# Mutations in a minibinder designed against a glutaredoxin

A tyrosine in the loop just ahead of the active-site cysteines marked the surface addressed on this target, a glutaredoxin from Gammaproteobacteria. The binder was a helical miniprotein of 92 residues.

Target sequence: MSEIIIYAKDYCPYCKTAKALMKSLNWQFHEIDVTHNATAFAEMVSLSQRKTVPQIFIKGEHIGGCDDFKAYLKQRGALSVSGDE

Starting binder sequence: SEELAALGGLSAENLLADIREMAGPGEEPTAEQYEEMLESMVRSIPPSVAEEVLRRLERMLERGEVEESPEARRHLRRAVRRARRRLRRRMQ

In silico complex, binder last:
Amino acid sequence: MSEIIIYAKDYCPYCKTAKALMKSLNWQFHEIDVTHNATAFAEMVSLSQRKTVPQIFIKGEHIGGCDDFKAYLKQRGALSVSGDE
Amino acid sequence: SEELAALGGLSAENLLADIREMAGPGEEPTAEQYEEMLESMVRSIPPSVAEEVLRRLERMLERGEVEESPEARRHLRRAVRRARRRLRRRMQ
């Protein structure tokens, strides 16, 4: 199982953006659709303390939403994307 | 059935929160952001559920429960009206 989990809604443009970024990096992720799933939505809220989508977890750590994920990538992408630094 | 429509992550309140997230820190949603989200919702979910969400948004606007500026509230109201027209075309 990938160590990346994204809680999302199908119609949400920011969820599509976050998933597109993961795909562009060739990262595997597990998507949990919360649109019509009360159990999944409650799980997201419990784990993130947030009611908005997306919510992204990497190796069990709550990264946050789309803006938080972009910030995470900038900090780590500059160190890991260009090969050996 | 309104309770059932609000189960999971879909409610008027949660939709507004998602739209605010799209706007970014310290900014209010633009007309285009309201329209994009409501348009996508109407296309993606069952018509009866979309209608309930839109009715709730209208009630929130009427009761002063939408905390954005008057300009942003006007954008939201317009987006809701457009979404309701699109929904009616789908149902016919």

All structures and binding effects described here were computed, and none came from a laboratory experiment.

In the starting model, the tyrosine, target Y11, lay against binder L10, L15, M37, S40, M41 and S44. The binder's second and third helices also reached target P13 and Y14, while the loop after its first helix ran alongside target V34 and T35. Each candidate was built from and compared with the parent, meaning the best design up to that point. Mutations always refer to the binder.

## 1. G8T

Binder G8, in the loop after the first helix, only grazed target V34, T35, N37, A38 and F41. After G8T, the binder was predicted to hold the target more loosely than the parent did, and the mutation was dropped. No reliable bound arrangement emerged. Glycine takes up little room and permits unusual backbone angles, so a β-branched threonine may have crowded or strained the loop.

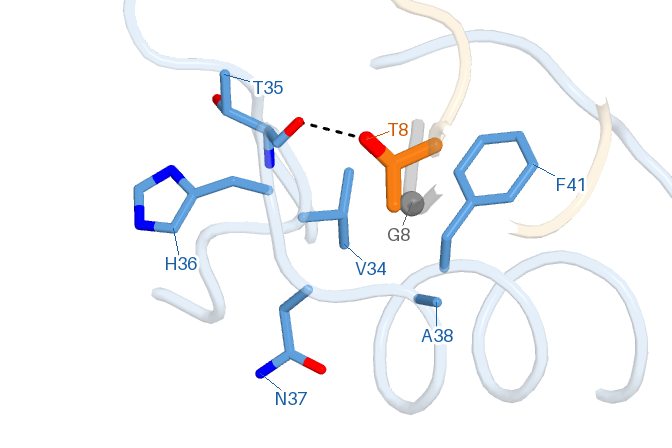
G8T near target V34, T35, H36, N37, A38 and F41, with the old side chain in gray, the new one in orange and target residues in blue. Throughout, dashed lines are the polar contacts of just the one model drawn; the text counts only contacts that most of the models share.

## 2. D18N

Binder D18, on the second helix, formed a salt bridge with target K9 and a hydrogen bond to the backbone of target V53. Predicted binding fell with D18N, and the parent was kept. The candidate could not be placed on the target with confidence. Asparagine is close to aspartate in size but neutral, which suggested that the negative charge mattered beside K9.

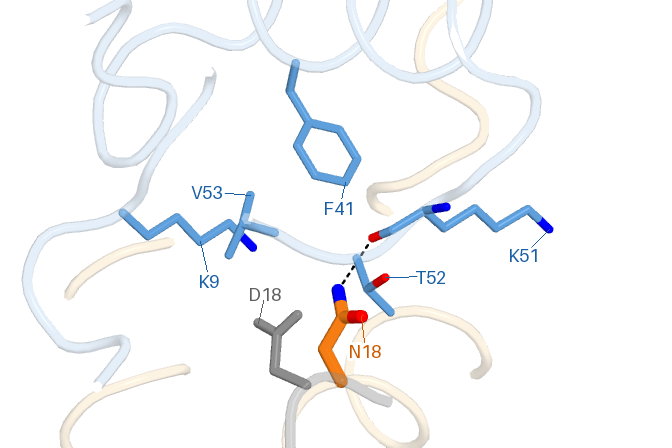
D18N with target K9, F41, K51, T52 and V53.

## 3. L10F

Binder L10, a loop residue, rested against target Y11 and T35 and shared a backbone hydrogen bond with T35. Introduced into this binder, L10F was a setback for predicted binding and was discarded. Its docking was uncertain. Phenylalanine preserves hydrophobic character, but its rigid ring may have fitted poorly where leucine had lain, disturbing the backbone pairing.

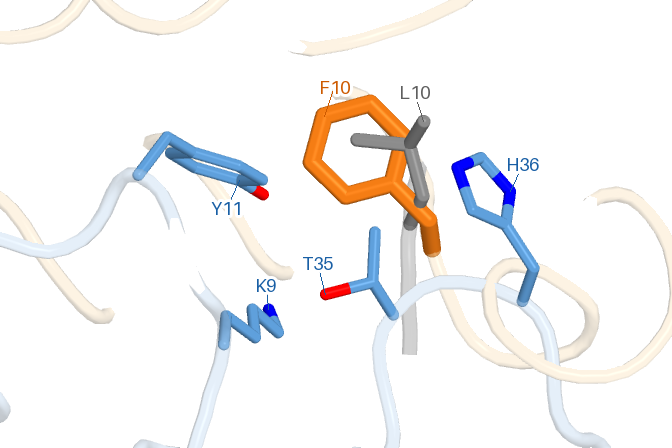
L10F with target K9, Y11, T35 and H36.

## 4. E36F

Binder E36, on the third helix, leaned against target P13. With E36F, the modelled hold on the target was looser than the parent's, so glutamate stayed. No dependable complex was obtained. Aromatic rings often stack well on proline, and the parent's contacts did not explain why the exchange fared poorly here.

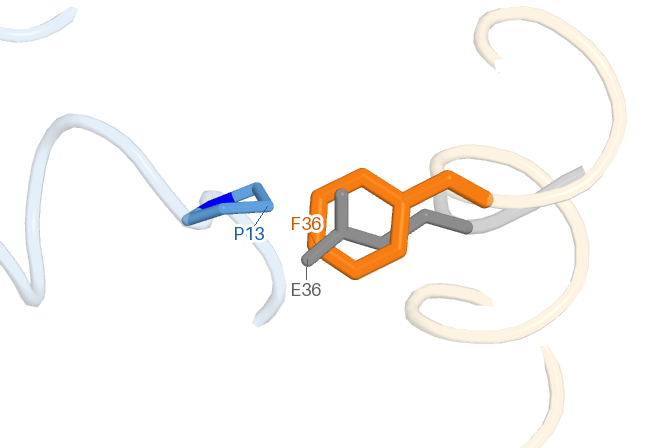
E36F beside target P13.

## 5. L15F/M41V

Binder L15 and M41 touched target Y11 from the second and third helices, respectively. Computed binding was reduced after L15F/M41V, and neither mutation was retained. The binder's position on the target became unclear. Enlarging one side chain while shortening the other could have misshaped the space around the tyrosine, although their separate effects could not be told apart.

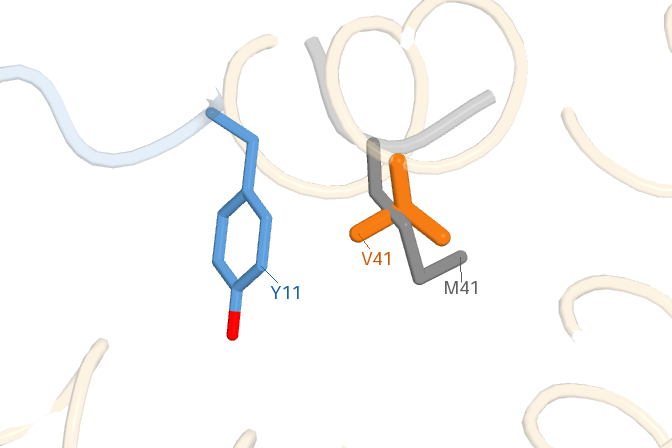
M41V beside target Y11.

## 6. M41Y

Binder M41, in contact with target Y11, was next changed on its own. M41Y proved unfavorable for predicted binding and was set aside. The model offered no trustworthy placement. Methionine is unbranched and can bend around a ring, an ability that both this tyrosine and the earlier valine lacked and that the position may have required.

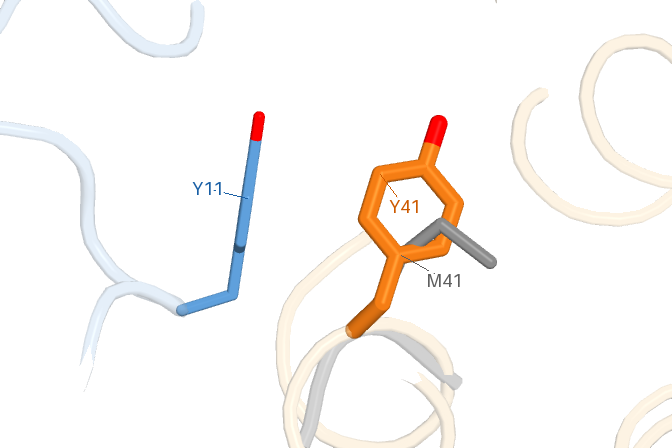
M41Y beside target Y11.

## 7. L15M

Binder L15 contributed a hydrophobic contact with target Y11. After L15M, the binder was expected to hold the target about as tightly as the parent did, and the parent remained in place. M15 still lay against Y11. A flexible, nonpolar side chain of similar volume apparently served the same purpose as leucine without adding anything.

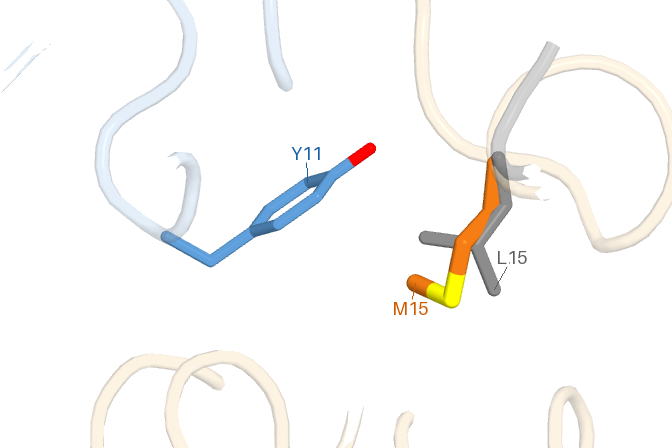
L15M beside target Y11.

## 8. D18L

Binder D18 linked the second helix to target K9 and the V53 backbone. Binding was computed to weaken after D18L, which was not kept. No well-defined complex resulted. Leucine can form neither a salt bridge nor a side-chain hydrogen bond, so it probably left both target groups without their partner.

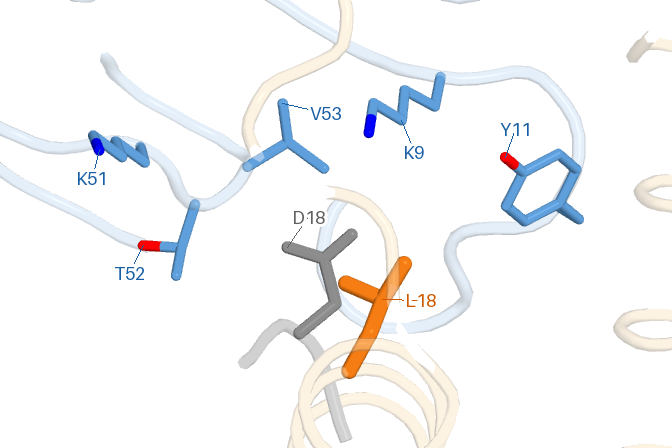
D18L with target K9, Y11, K51, T52 and V53.

## 9. D18N/M37V

This candidate altered binder D18, the partner of target K9 and V53, together with M37, which stretched from the third helix across target Y11, C12 and P13. The pair was a setback for modelled binding and was rejected. The bound geometry was unresolved. Valine has less reach than methionine, but D18N had already been unfavorable alone, so no cost could be assigned to M37V.

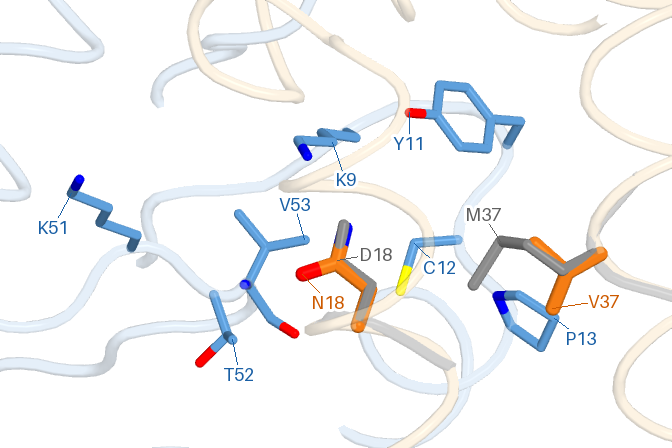
D18N/M37V with target K9, Y11, C12, P13, K51, T52 and V53.

## 10. E21P

Binder E21, on the second helix, made only glancing contact with target Y14 and T52. After E21P, the predicted grip was weaker than the parent's, and glutamate was retained. The candidate found no convincing position on the target. Proline lacks the amide hydrogen used in helical bonding, so it may have distorted the helix that presented binder D18 and M22.

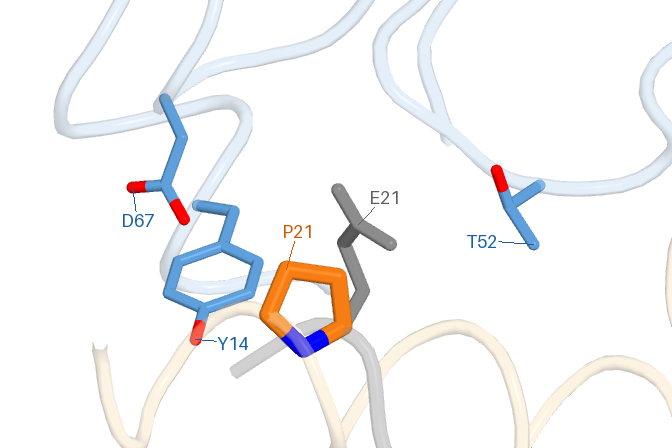
E21P with target Y14, T52 and D67.

## 11. N14E/M37F

Binder N14, on the second helix, brushed target K9, F41 and K51, while binder M37 covered target Y11, C12 and P13. Predicted binding declined with N14E/M37F, and both mutations were abandoned. No complex was modelled with confidence. A glutamate near lysines might seem suitable, and a stiff ring might clash with the active-site loop, but neither mutation was examined alone.

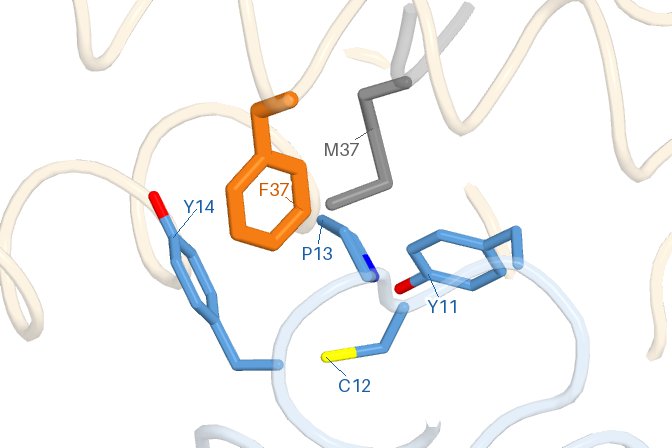
M37F with target Y11, C12, P13 and Y14.

## 12. L15K/P46K

Binder L15 adjoined target Y11, and binder P46, in the loop after the third helix, lightly touched target H36. Together, L15K/P46K worked against predicted binding and were not adopted. The docking was again unreliable. The pair placed a charge at a hydrophobic position and removed a loop-stiffening proline, either of which could have been responsible.

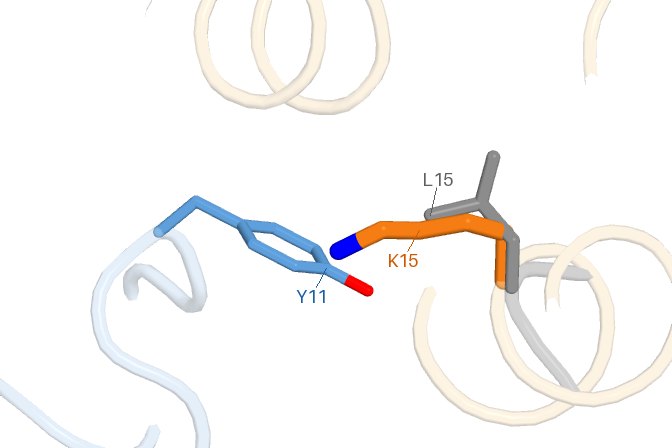
L15K beside target Y11.

## 13. A5V

Binder A5, on the first helix, had no persistent contact with the target. After A5V, the binder was predicted to hold on more tightly, and this candidate became the parent. V5 made no lasting target contact either, so the contacts did not explain the gain. An indirect effect on the nearby binding loop was possible but unproven.

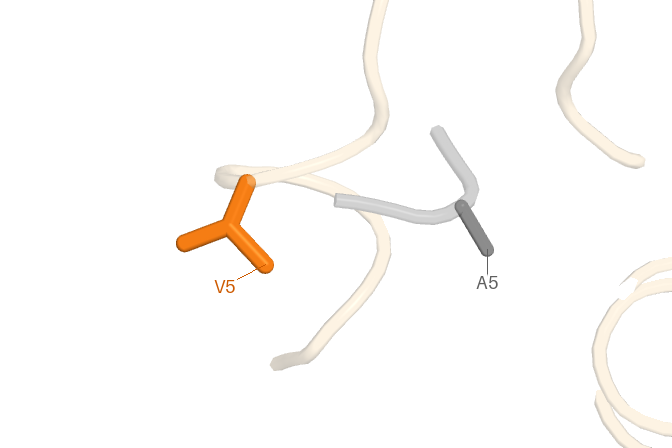
A5V, with no target residue close enough to be drawn.

## 14. G8D

In the new parent, binder G8 skimmed target V34 through A38, as well as F41. Computed binding dropped sharply after G8D, and glycine was kept. No credible bound arrangement remained. Threonine and aspartate differ in charge and shape yet both were unfavorable, suggesting that the loop needed the small size or backbone freedom of glycine.

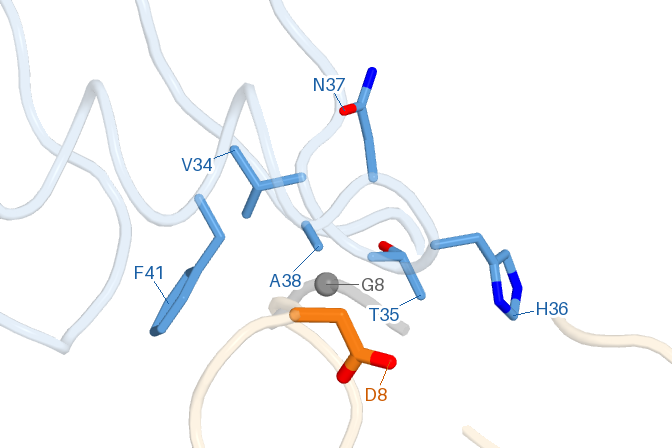
G8D with target V34, T35, H36, N37, A38 and F41.

## 15. M22W

Binder M22, on the second helix, sat against target P13 and Y14. Introduced into this binder, M22W was a large improvement for predicted binding and was carried forward with A5V. W22 met the same target residues, while binder L15 lost its contact with target Y11. The broad indole ring probably covered the proline and tyrosine more fully than methionine had, outweighing that loss.

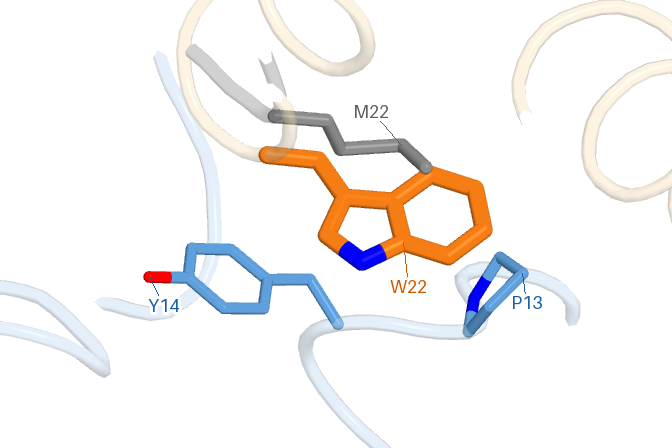
M22W with target P13 and Y14.

## 16. D18F

Binder D18 still paired with target K9 and the V53 backbone in the A5V/M22W parent. With D18F, the modelled hold was far looser, and the mutation was discarded. The binder could not be positioned reliably. Asparagine, leucine and phenylalanine all lacked the carboxylate, making its loss the simplest shared explanation, although the ring's bulk may have added to the cost.

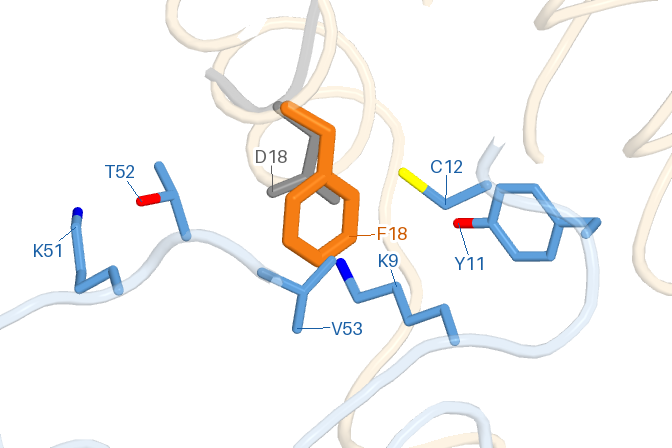
D18F with target K9, Y11, C12, K51, T52 and V53.

## 17. L10R

Binder L10 nestled against target Y11 and T35, with its backbone bonded to T35. Predicted binding was greatly reduced after L10R, leaving the parent unchanged. No firm picture of the complex emerged. Arginine is long and charged, and phenylalanine had also fared poorly, so the position appeared to favor a compact aliphatic side chain.

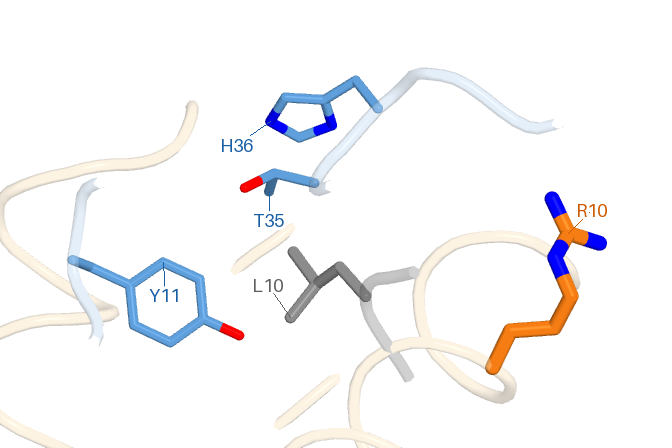
L10R with target Y11, T35 and H36.

## 18. S44H/I45V

Binder S44, at the end of the third helix, touched target Y11, and binder I45, in the following loop, had marginal contact with target Y11 and H36. S44H/I45V was an improvement for predicted binding, and both mutations were kept. H44 lay against target D10 as well as Y11, and V45 settled against H36. A hydrogen bond that binder S40 had made to target K16 in the parent disappeared. The larger histidine and shorter valine may have fitted this edge more closely, but the credit could not be divided between them.

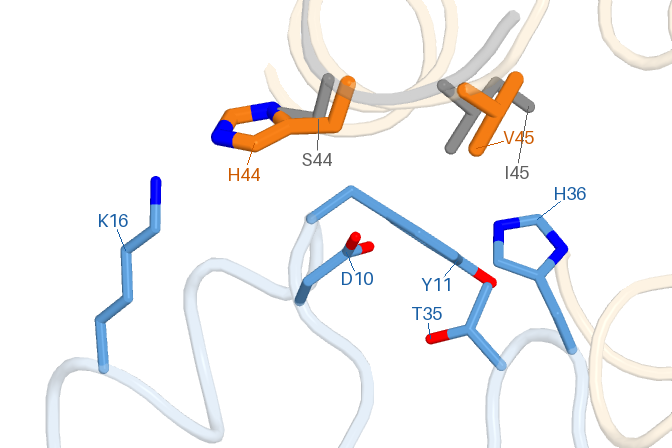
S44H/I45V with target D10, Y11, K16, T35 and H36.

## The resulting design

The best design overall carried A5V/M22W/S44H/I45V. It was predicted to bind far better than the starting binder, and its interface was modelled with confidence.

Final binder sequence: SEELVALGGLSAENLLADIREWAGPGEEPTAEQYEEMLESMVRHVPPSVAEEVLRRLERMLERGEVEESPEARRHLRRAVRRARRRLRRRMQ

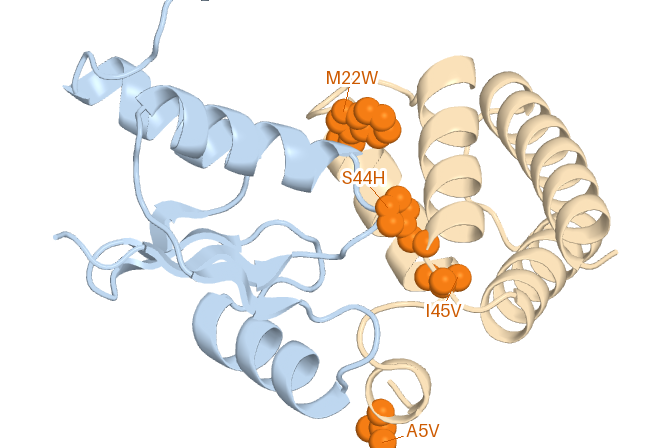
The whole final complex, with the target in pale blue, the binder in pale orange and side chains that differ from the start as orange spheres.

## What the predictions favored for this target

The predictions favored a close-fitting, largely nonpolar enclosure for target Y11, supplied by binder L10, M37, S40 and M41, with S40 also hydrogen bonding to the Y11 backbone. Leucine at 10 and methionine at 41 were preferred to aromatic replacements. Methionine also remained at 37, although its alternatives appeared only in double mutants. Position 15 accepted leucine or methionine and was no longer a main contact in the final design.

Target P13 and Y14 favored a large aromatic side chain at binder position 22, where tryptophan gave the largest predicted gain, whereas glutamate was preferred to phenylalanine at 36. Histidine at 44 and valine at 45 were favored as a pair beside target D10, Y11 and H36, and valine at 5 helped for reasons that remained unclear.

On the polar side, the models favored aspartate at binder position 18, facing target K9 and the V53 backbone. They also favored glycine at 8, next to the backbone hydrogen bonds that binder G9 and L10 made with target K9, V34 and T35. Binder E21 ended up against target T52, while binder R43 lay near the like charge of target K16, a possible liability that went untested. The changes to avoid, on these predictions, were removing the charge at 18, adding a side chain at 8, placing a ring at 10, 36 or 41, putting arginine at 10, and interrupting the second helix with proline.